Mutations in a minibinder against an actinomycete thioesterase

The starting design is a 66-residue minibinder that lays a three-stranded sheet against a thioesterase from Actinomycetes. All structures and binding effects described here are computed predictions, and none has been measured.

Target sequence: MDAYGHVNNVVYLRYLEEARVDMLFVHAPTQGASRLAEGVVVAKHEIEYLKPLRFRPEPIRVETWVTRVENASFRLAYEVRDPDVVYARAASVMVPYDLVENRPRRLLPEERKVLETFLEAA

Starting design: HRFSMEFYAVYMEFPDGSAVNYHLILSKDGTVFGAADPAWNGLSEANREQVRAEVRRLIRAFRARQ

Co-folded model of the target and the binder:
Amino acid sequence: MDAYGHVNNVVYLRYLEEARVDMLFVHAPTQGASRLAEGVVVAKHEIEYLKPLRFRPEPIRVETWVTRVENASFRLAYEVRDPDVVYARAASVMVPYDLVENRPRRLLPEERKVLETFLEAA
Amino acid sequence: HRFSMEFYAVYMEFPDGSAVNYHLILSKDGTVFGAADPAWNGLSEANREQVRAEVRRLIRAFRARQ
């Protein structure tokens, strides 16, 4: 909490991290992209703080989706929100990582396919 | 398709003047993450148990609406 009873900026990043972990470590492996859970790095974050969020008894939603899939990276977008209010928007650039060779790697075809099903367009 | 998680940012105040903030993150697949701010270390055990009871209530309510 900051001095004014609002969720501070660092806590937002924690919420984004937990949402990302859920997508990549829980949902992606169940659809055949299990290697993503073994290694990805965040190359870039962007976050925009749109409206203060106070501590409160009601839940707040974090929504996460894929916005772009490239050969050796993919982009996530996030919103921290209520039905009618967006408190923060964010984006991440994710890079798959080869733990054996200790370097960035390209997405596998099965990983690309799964990430493409996570695109917002429905 | 958008994925969503619910989280709580809750403030609790106790009659002895102590208080705590905590965060709880709940996902549809049953993942639970929770953390309290450092004021947790100054709570009485009775007050800590009240926080735990509220967290259990929130988890049960979330699961019931899934």

The binder's first strand pairs with an edge of the target's sheet, its residues 3, 5, 7 and 9 making backbone hydrogen bonds to target Thr64, Val62, Ile60 and, in the adjoining loop, Arg56. Binder side chains Phe3, Met5 and Phe7 reach toward the target helix that carries Tyr15, Asp22 and Met23. The second and third strands cover more of that helix, around target Arg14 and Glu18. Each round mutates the working design, meaning the best binder so far.

Round 1 makes I25F/A35F, and the pair is predicted to bind more tightly than the start. On the second strand, binder Ile25 touches target Glu18, while phenylalanine also reaches Tyr15. On the third, Ala35 has no steady partner, and its replacement lies against target Arg14. The rings probably bury more of the helix surface, though their separate shares are unknown. Both mutations are kept.

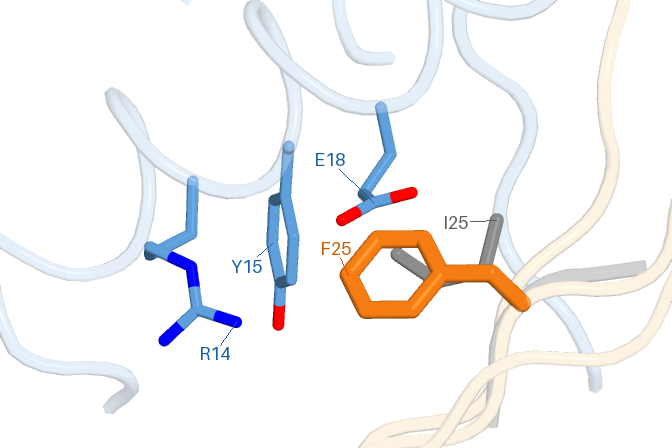
I25F beside target Arg14, Tyr15 and Glu18, with the old side chain gray, the new one orange and target residues blue. Only one of the repeated predictions is pictured each time, with dashes for its possible hydrogen bonds; some don't hold up in repeat predictions, and the text doesn't count them.

Round 2, F3H, ranks higher than the working design and is carried forward. Histidine retains this first-strand position's backbone bond and its contacts with target Met23, His27 and Phe118, and adds a hydrogen bond to Asp22. A somewhat smaller side chain may fit this partly polar site more comfortably; the comparison does not show that the new bond is responsible.

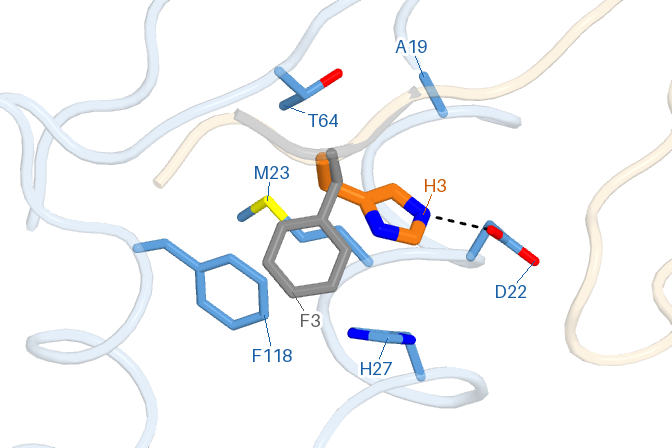
F3H among target Asp22, Met23, His27 and Phe118.

With F7A/F33S in round 3, the design is predicted to bind better. Binder Phe7 reaches target Tyr15, Leu53, Ile60, Val62 and Val80, whereas alanine keeps only Tyr15 and the backbone bond to Ile60. On the third strand, Ser33 trades a ring lying against target Arg14 and Glu18 for a hydrogen bond to Glu18. Relief of crowding or a better polar match could outweigh the lost packing, but neither mutation is tested alone. Both stay.

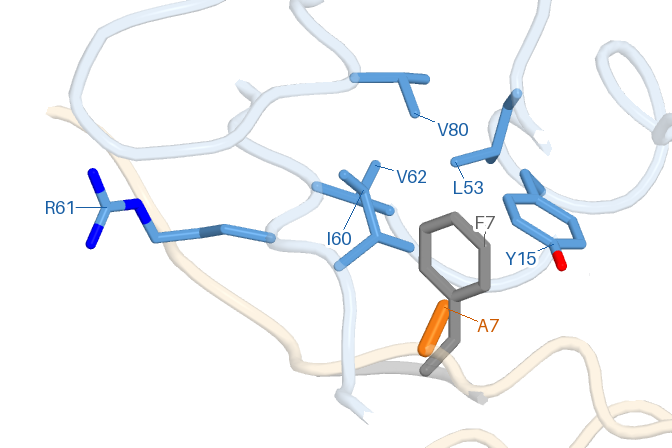
F7A with target Tyr15, Leu53, Ile60, Val62 and Val80.

Round 4 tries H23V, which scores below the working design. His23, on the binder's second strand, nestles among target Val11, Tyr15 and Phe55 and hydrogen-bonds to the tyrosine. Valine touches only Tyr15 and has no polar group to offer it. The site seems to need histidine's shape or its hydrogen bond, and His23 remains.

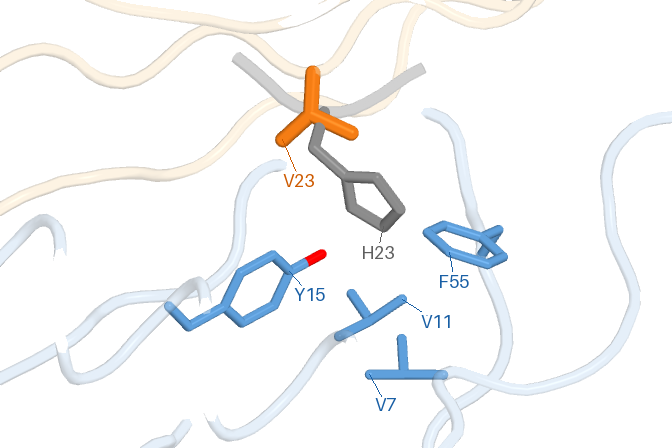
H23V with target Val7, Val11, Tyr15 and Phe55.

In round 5, H3S/S33Y is predicted to bind more weakly and is dropped. Binder Ser3 still meets target Met23 and Phe118 but loses His27 and the bond to Asp22. Binder Tyr33 leans on target Glu18 without the hydrogen bond that serine makes. Too little side chain at 3, too much at 33, or both could account for it.

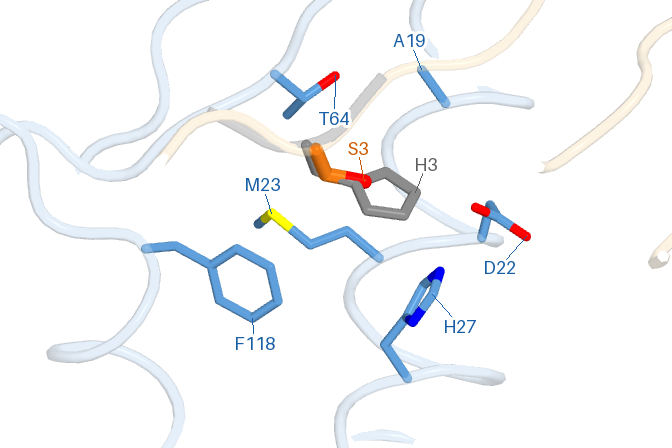
H3S near target Asp22, Met23, His27 and Phe118.

Y11R, in round 6, scores above the working design and becomes part of it. Further along the first strand, tyrosine only grazes target Phe55, while arginine settles against it. A long, positively charged side chain can lie favorably along an aromatic ring, which plausibly helps here. Small adjustments elsewhere may contribute too, as binder Met5, His23 and Asp29 pick up target Asp22, Val7 and Val26, respectively.

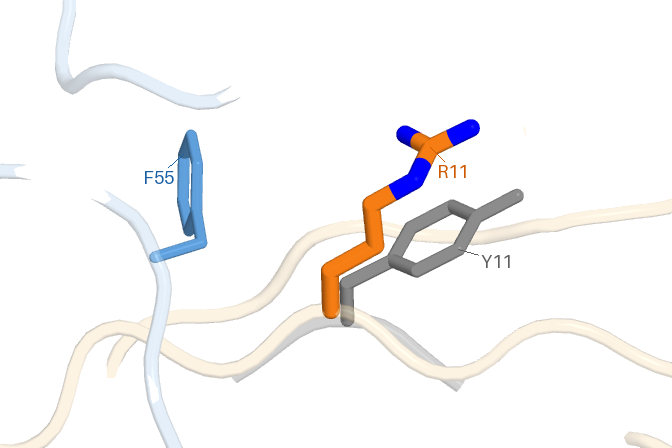
Y11R next to target Phe55.

Round 7 introduces A9M, and the variant ranks lower. Binder Ala9 touches target Phe55 and bonds through its backbone to Arg56. Methionine reaches further, to target Leu53 and Ile60, but the backbone bond disappears, and binder Tyr8 and Arg11 lose target Glu58 and Phe55. The extra bulk probably levers this end of the strand away, so alanine stays.

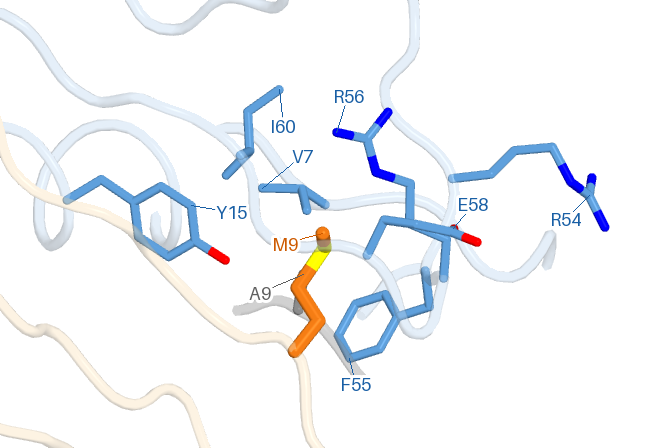
A9M with target Tyr15, Phe55, Arg56 and Ile60.

The round 8 pair, H1Y/F35E, is predicted to bind worse. At the binder's N-terminus, a backbone bond to target Thr117 gives way to a tyrosine contact with Phe118. At position 35, glutamate replaces the ring's packing against target Arg14 with a salt bridge. An exposed ion pair may not repay the lost ring, although the terminal mutation could also be responsible. Neither is kept.

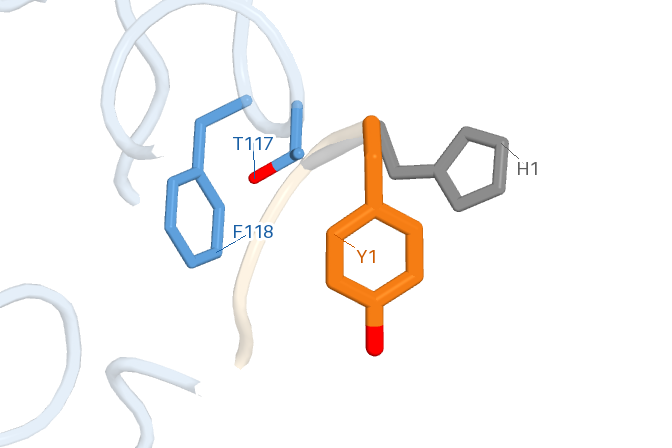
H1Y beside target Thr117 and Phe118.

Round 9 tests H3L, which ranks about level with the working design. Leucine holds target Met23, His27 and Phe118 and the backbone pairing with Thr64, but gives up Asp22, which binder Thr31 now hydrogen-bonds. Histidine's own bond therefore looks dispensable when a medium-sized side chain fills the site. With no clear gain, His3 is retained.

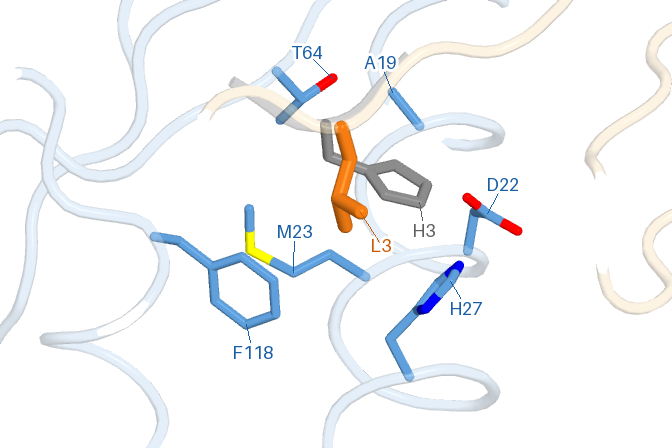
H3L among target Asp22, Met23, His27 and Phe118.

In round 10, A9V is predicted to bind more weakly and is set aside. Valine still touches target Phe55, but like methionine it loses the backbone bond to Arg56 and loosens binder Tyr8 and Arg11. The same damage from two differently shaped side chains suggests there is little room for more than a methyl group while the strand stays paired.

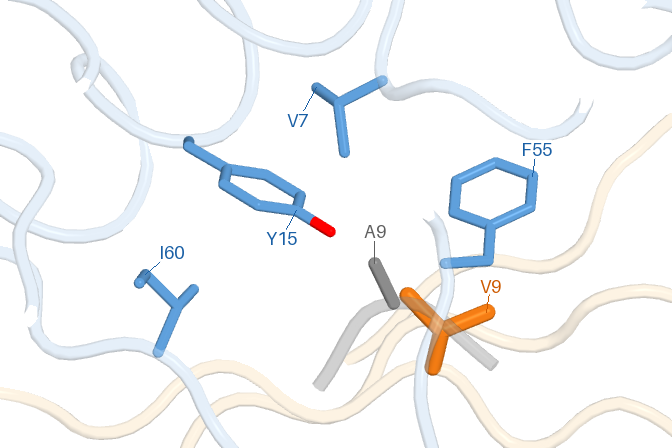
A9V with target Val7, Tyr15, Phe55 and Ile60.

Round 11 brings M5Y, which scores below the working design. In the middle of the first strand, Met5 fits between target Val62 in the sheet and Glu18, Ala19 and Asp22 in the helix. Tyrosine keeps most of these and hydrogen-bonds to the backbone of target Tyr15, but loses Asp22, while binder Arg2 eases off target Glu120. A rigid ring may suit this gap less well than flexible methionine, which stays.

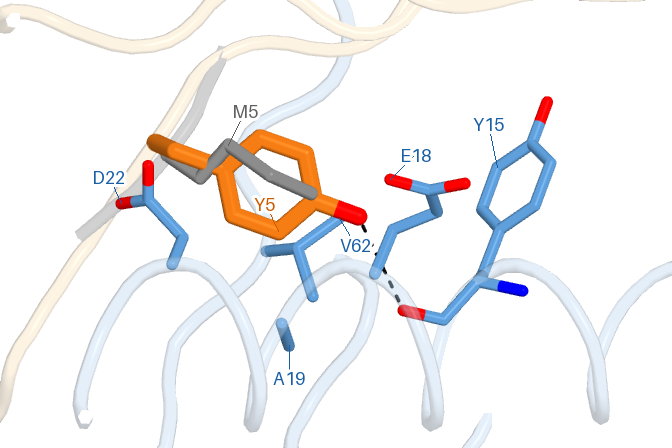
M5Y with target Tyr15, Glu18, Ala19, Asp22 and Val62.

H3E, in round 12, leaves predicted binding essentially unchanged and is not adopted. Glutamate loses target Met23 and puts a negative charge near Asp22, but it hydrogen-bonds to His27 and preserves the Phe118 contact and the backbone pairing. These effects may offset one another. As with leucine, size seems to matter more here than a particular chemistry.

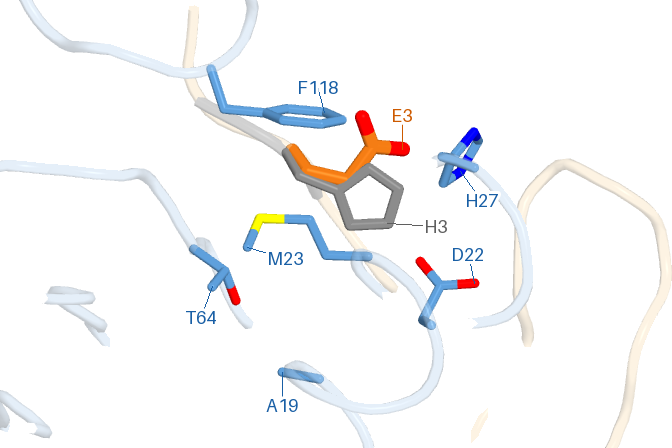
H3E near target Asp22, His27, Thr64 and Phe118.

Round 13 combines H23M/F35E, and the result ranks lower. Binder Met23 touches target Val11 and Arg14 but abandons Val7, Phe55 and Tyr15, hydrogen bond included. Binder Glu35 again exchanges ring packing for a salt bridge to target Arg14. Losing His23 is a plausible cost given round 4, while F35E, never tried alone, cannot be judged separately. Both are discarded.

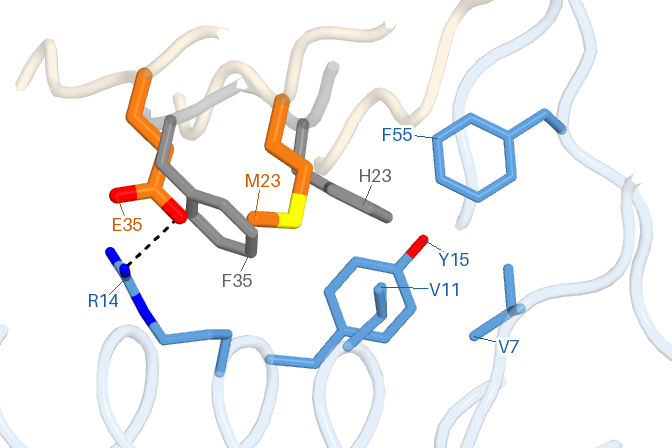
H23M/F35E with target Val7, Val11, Arg14, Tyr15 and Phe55.

Round 14 makes R2S and scores about the same as the working design. Just ahead of the first strand, Arg2 forms salt bridges with target Glu63, Glu79 and Glu120 and rests on Trp65. Serine keeps Trp65 and hydrogen-bonds to Glu63, while binder Ser4 gains bonds to target Arg61 and Glu63. The bridges may be worth little so close to solvent and to target Arg81, or the new bonds may compensate. Arg2 remains.

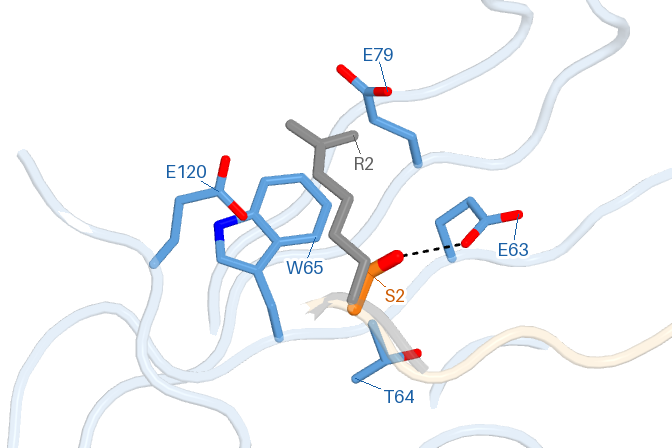
R2S beside target Glu63, Trp65, Glu79 and Glu120.

With Y8M in round 15, the design is predicted to bind about as well as before. Binder Tyr8, on the first strand, lies over Glu58 and Pro59 in a target loop, and methionine keeps only the proline. The ring's additional contact apparently adds little, though tyrosine stays in the working design.

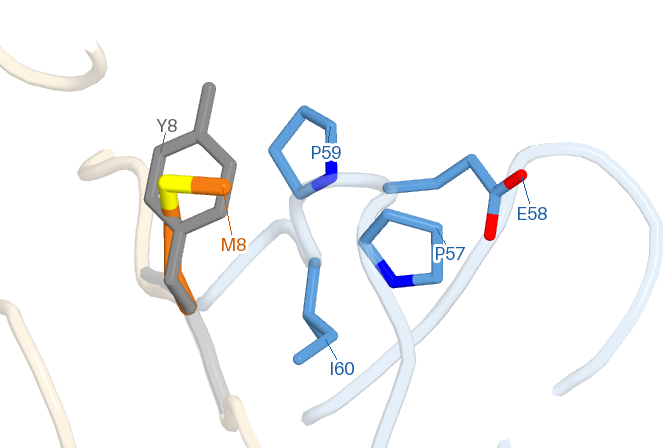
Y8M with target Pro57, Glu58, Pro59 and Ile60.

Round 16, N21Q, makes no real difference to the ranking. Both amides touch target Phe55 from the binder's second strand, and no other contact changes. The extra methylene seems to be accommodated without finding anything new, and Asn21 is retained.

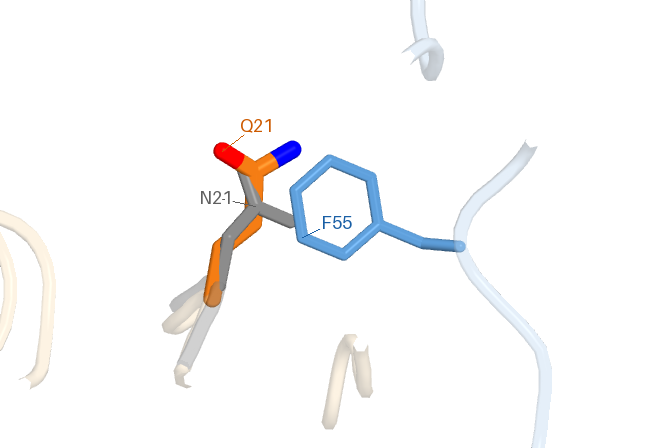
N21Q next to target Phe55.

In round 17, V10F/N21D ranks alongside the working design and is not carried forward. Binder position 10 only brushes target Phe55 and Arg56 whether it holds valine or phenylalanine, and binder Asp21 meets target Phe55 as asparagine does. Neither the larger ring nor the new charge finds a partner, and contacts elsewhere show a mix of gains and losses.

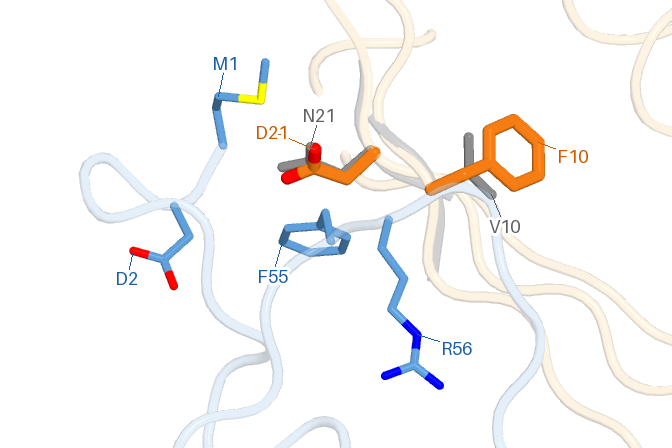
V10F/N21D with target Met1, Asp2, Phe55 and Arg56.

Round 18 tries D29N/S33H, with about the same predicted binding. In a binder loop, Asn29 keeps aspartate's contact with target Val26 and adds a hydrogen bond to Asp22. Binder His33 preserves serine's bond to target Glu18 and also lies against it. The added contacts bring no net gain, for reasons they do not reveal, and the working design stands.

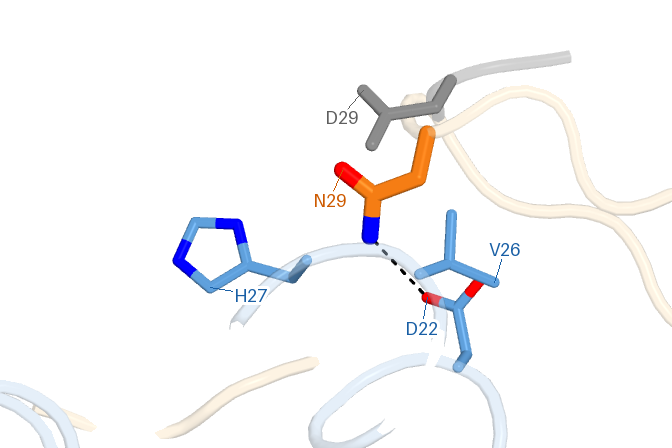
D29N near target Asp22, Val26 and His27.

F25N/F35S, in round 19, is predicted to bind worse and is dropped. Binder Phe25 spans target Arg14, Tyr15 and Glu18, whereas asparagine reaches only Glu18. Binder Ser35 offers target Arg14 a hydrogen bond in place of a ring. This mirrors round 1 and suggests that broad coverage of this patch, despite its charges, is worth more than small polar contacts.

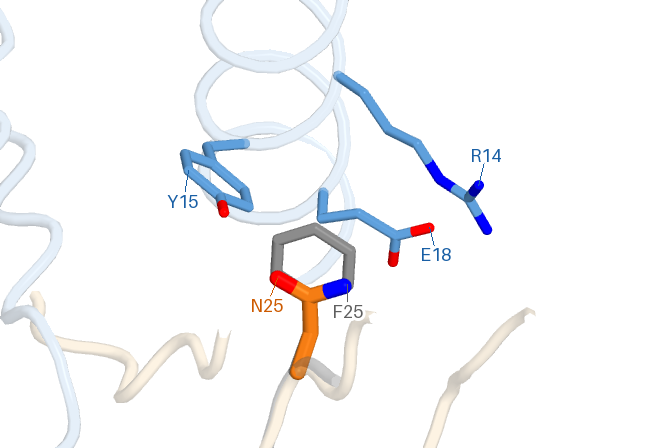
F25N beside target Arg14, Tyr15 and Glu18.

The best design overall is the one from round 6, carrying F3H/F7A/Y11R/I25F/F33S/A35F. It ranks far higher than the start, and its interface is predicted with confidence.

Final design: HRHSMEAYAVRMEFPDGSAVNYHLFLSKDGTVSGFADPAWNGLSEANREQVRAEVRRLIRAFRARQ

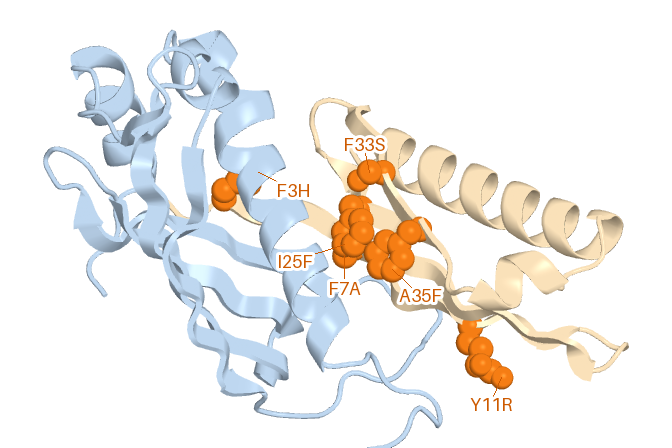
The final complex, with the target pale blue, the binder pale orange and side chains that differ from the start as orange spheres.

For this target, the predictions favor a binder strand whose backbone stays paired all the way from target Thr64 to Arg56. Along it they prefer a medium-sized residue at 3, where histidine, leucine and glutamate do similarly, methionine over tyrosine at 5, alanine at 9, and arginine over tyrosine at 11, against target Phe55. Alanine at 7 is favored together with serine at 33, which hydrogen-bonds to target Glu18. Over the helix, they favor binder His23 bonded to target Tyr15, and phenylalanines at 25 and 35, judged as a pair, covering target Arg14, Tyr15 and Glu18.

Binder positions 2, 8, 10, 21 and 29 tolerate the substitutions tried. The predictions argue against enlarging position 9, replacing His23 with an aliphatic residue, or exchanging the two helix-facing rings for small polar groups. On this surface, a new salt bridge or extra side-chain contacts should not be expected to make up for lost backbone pairing or a poorer fit.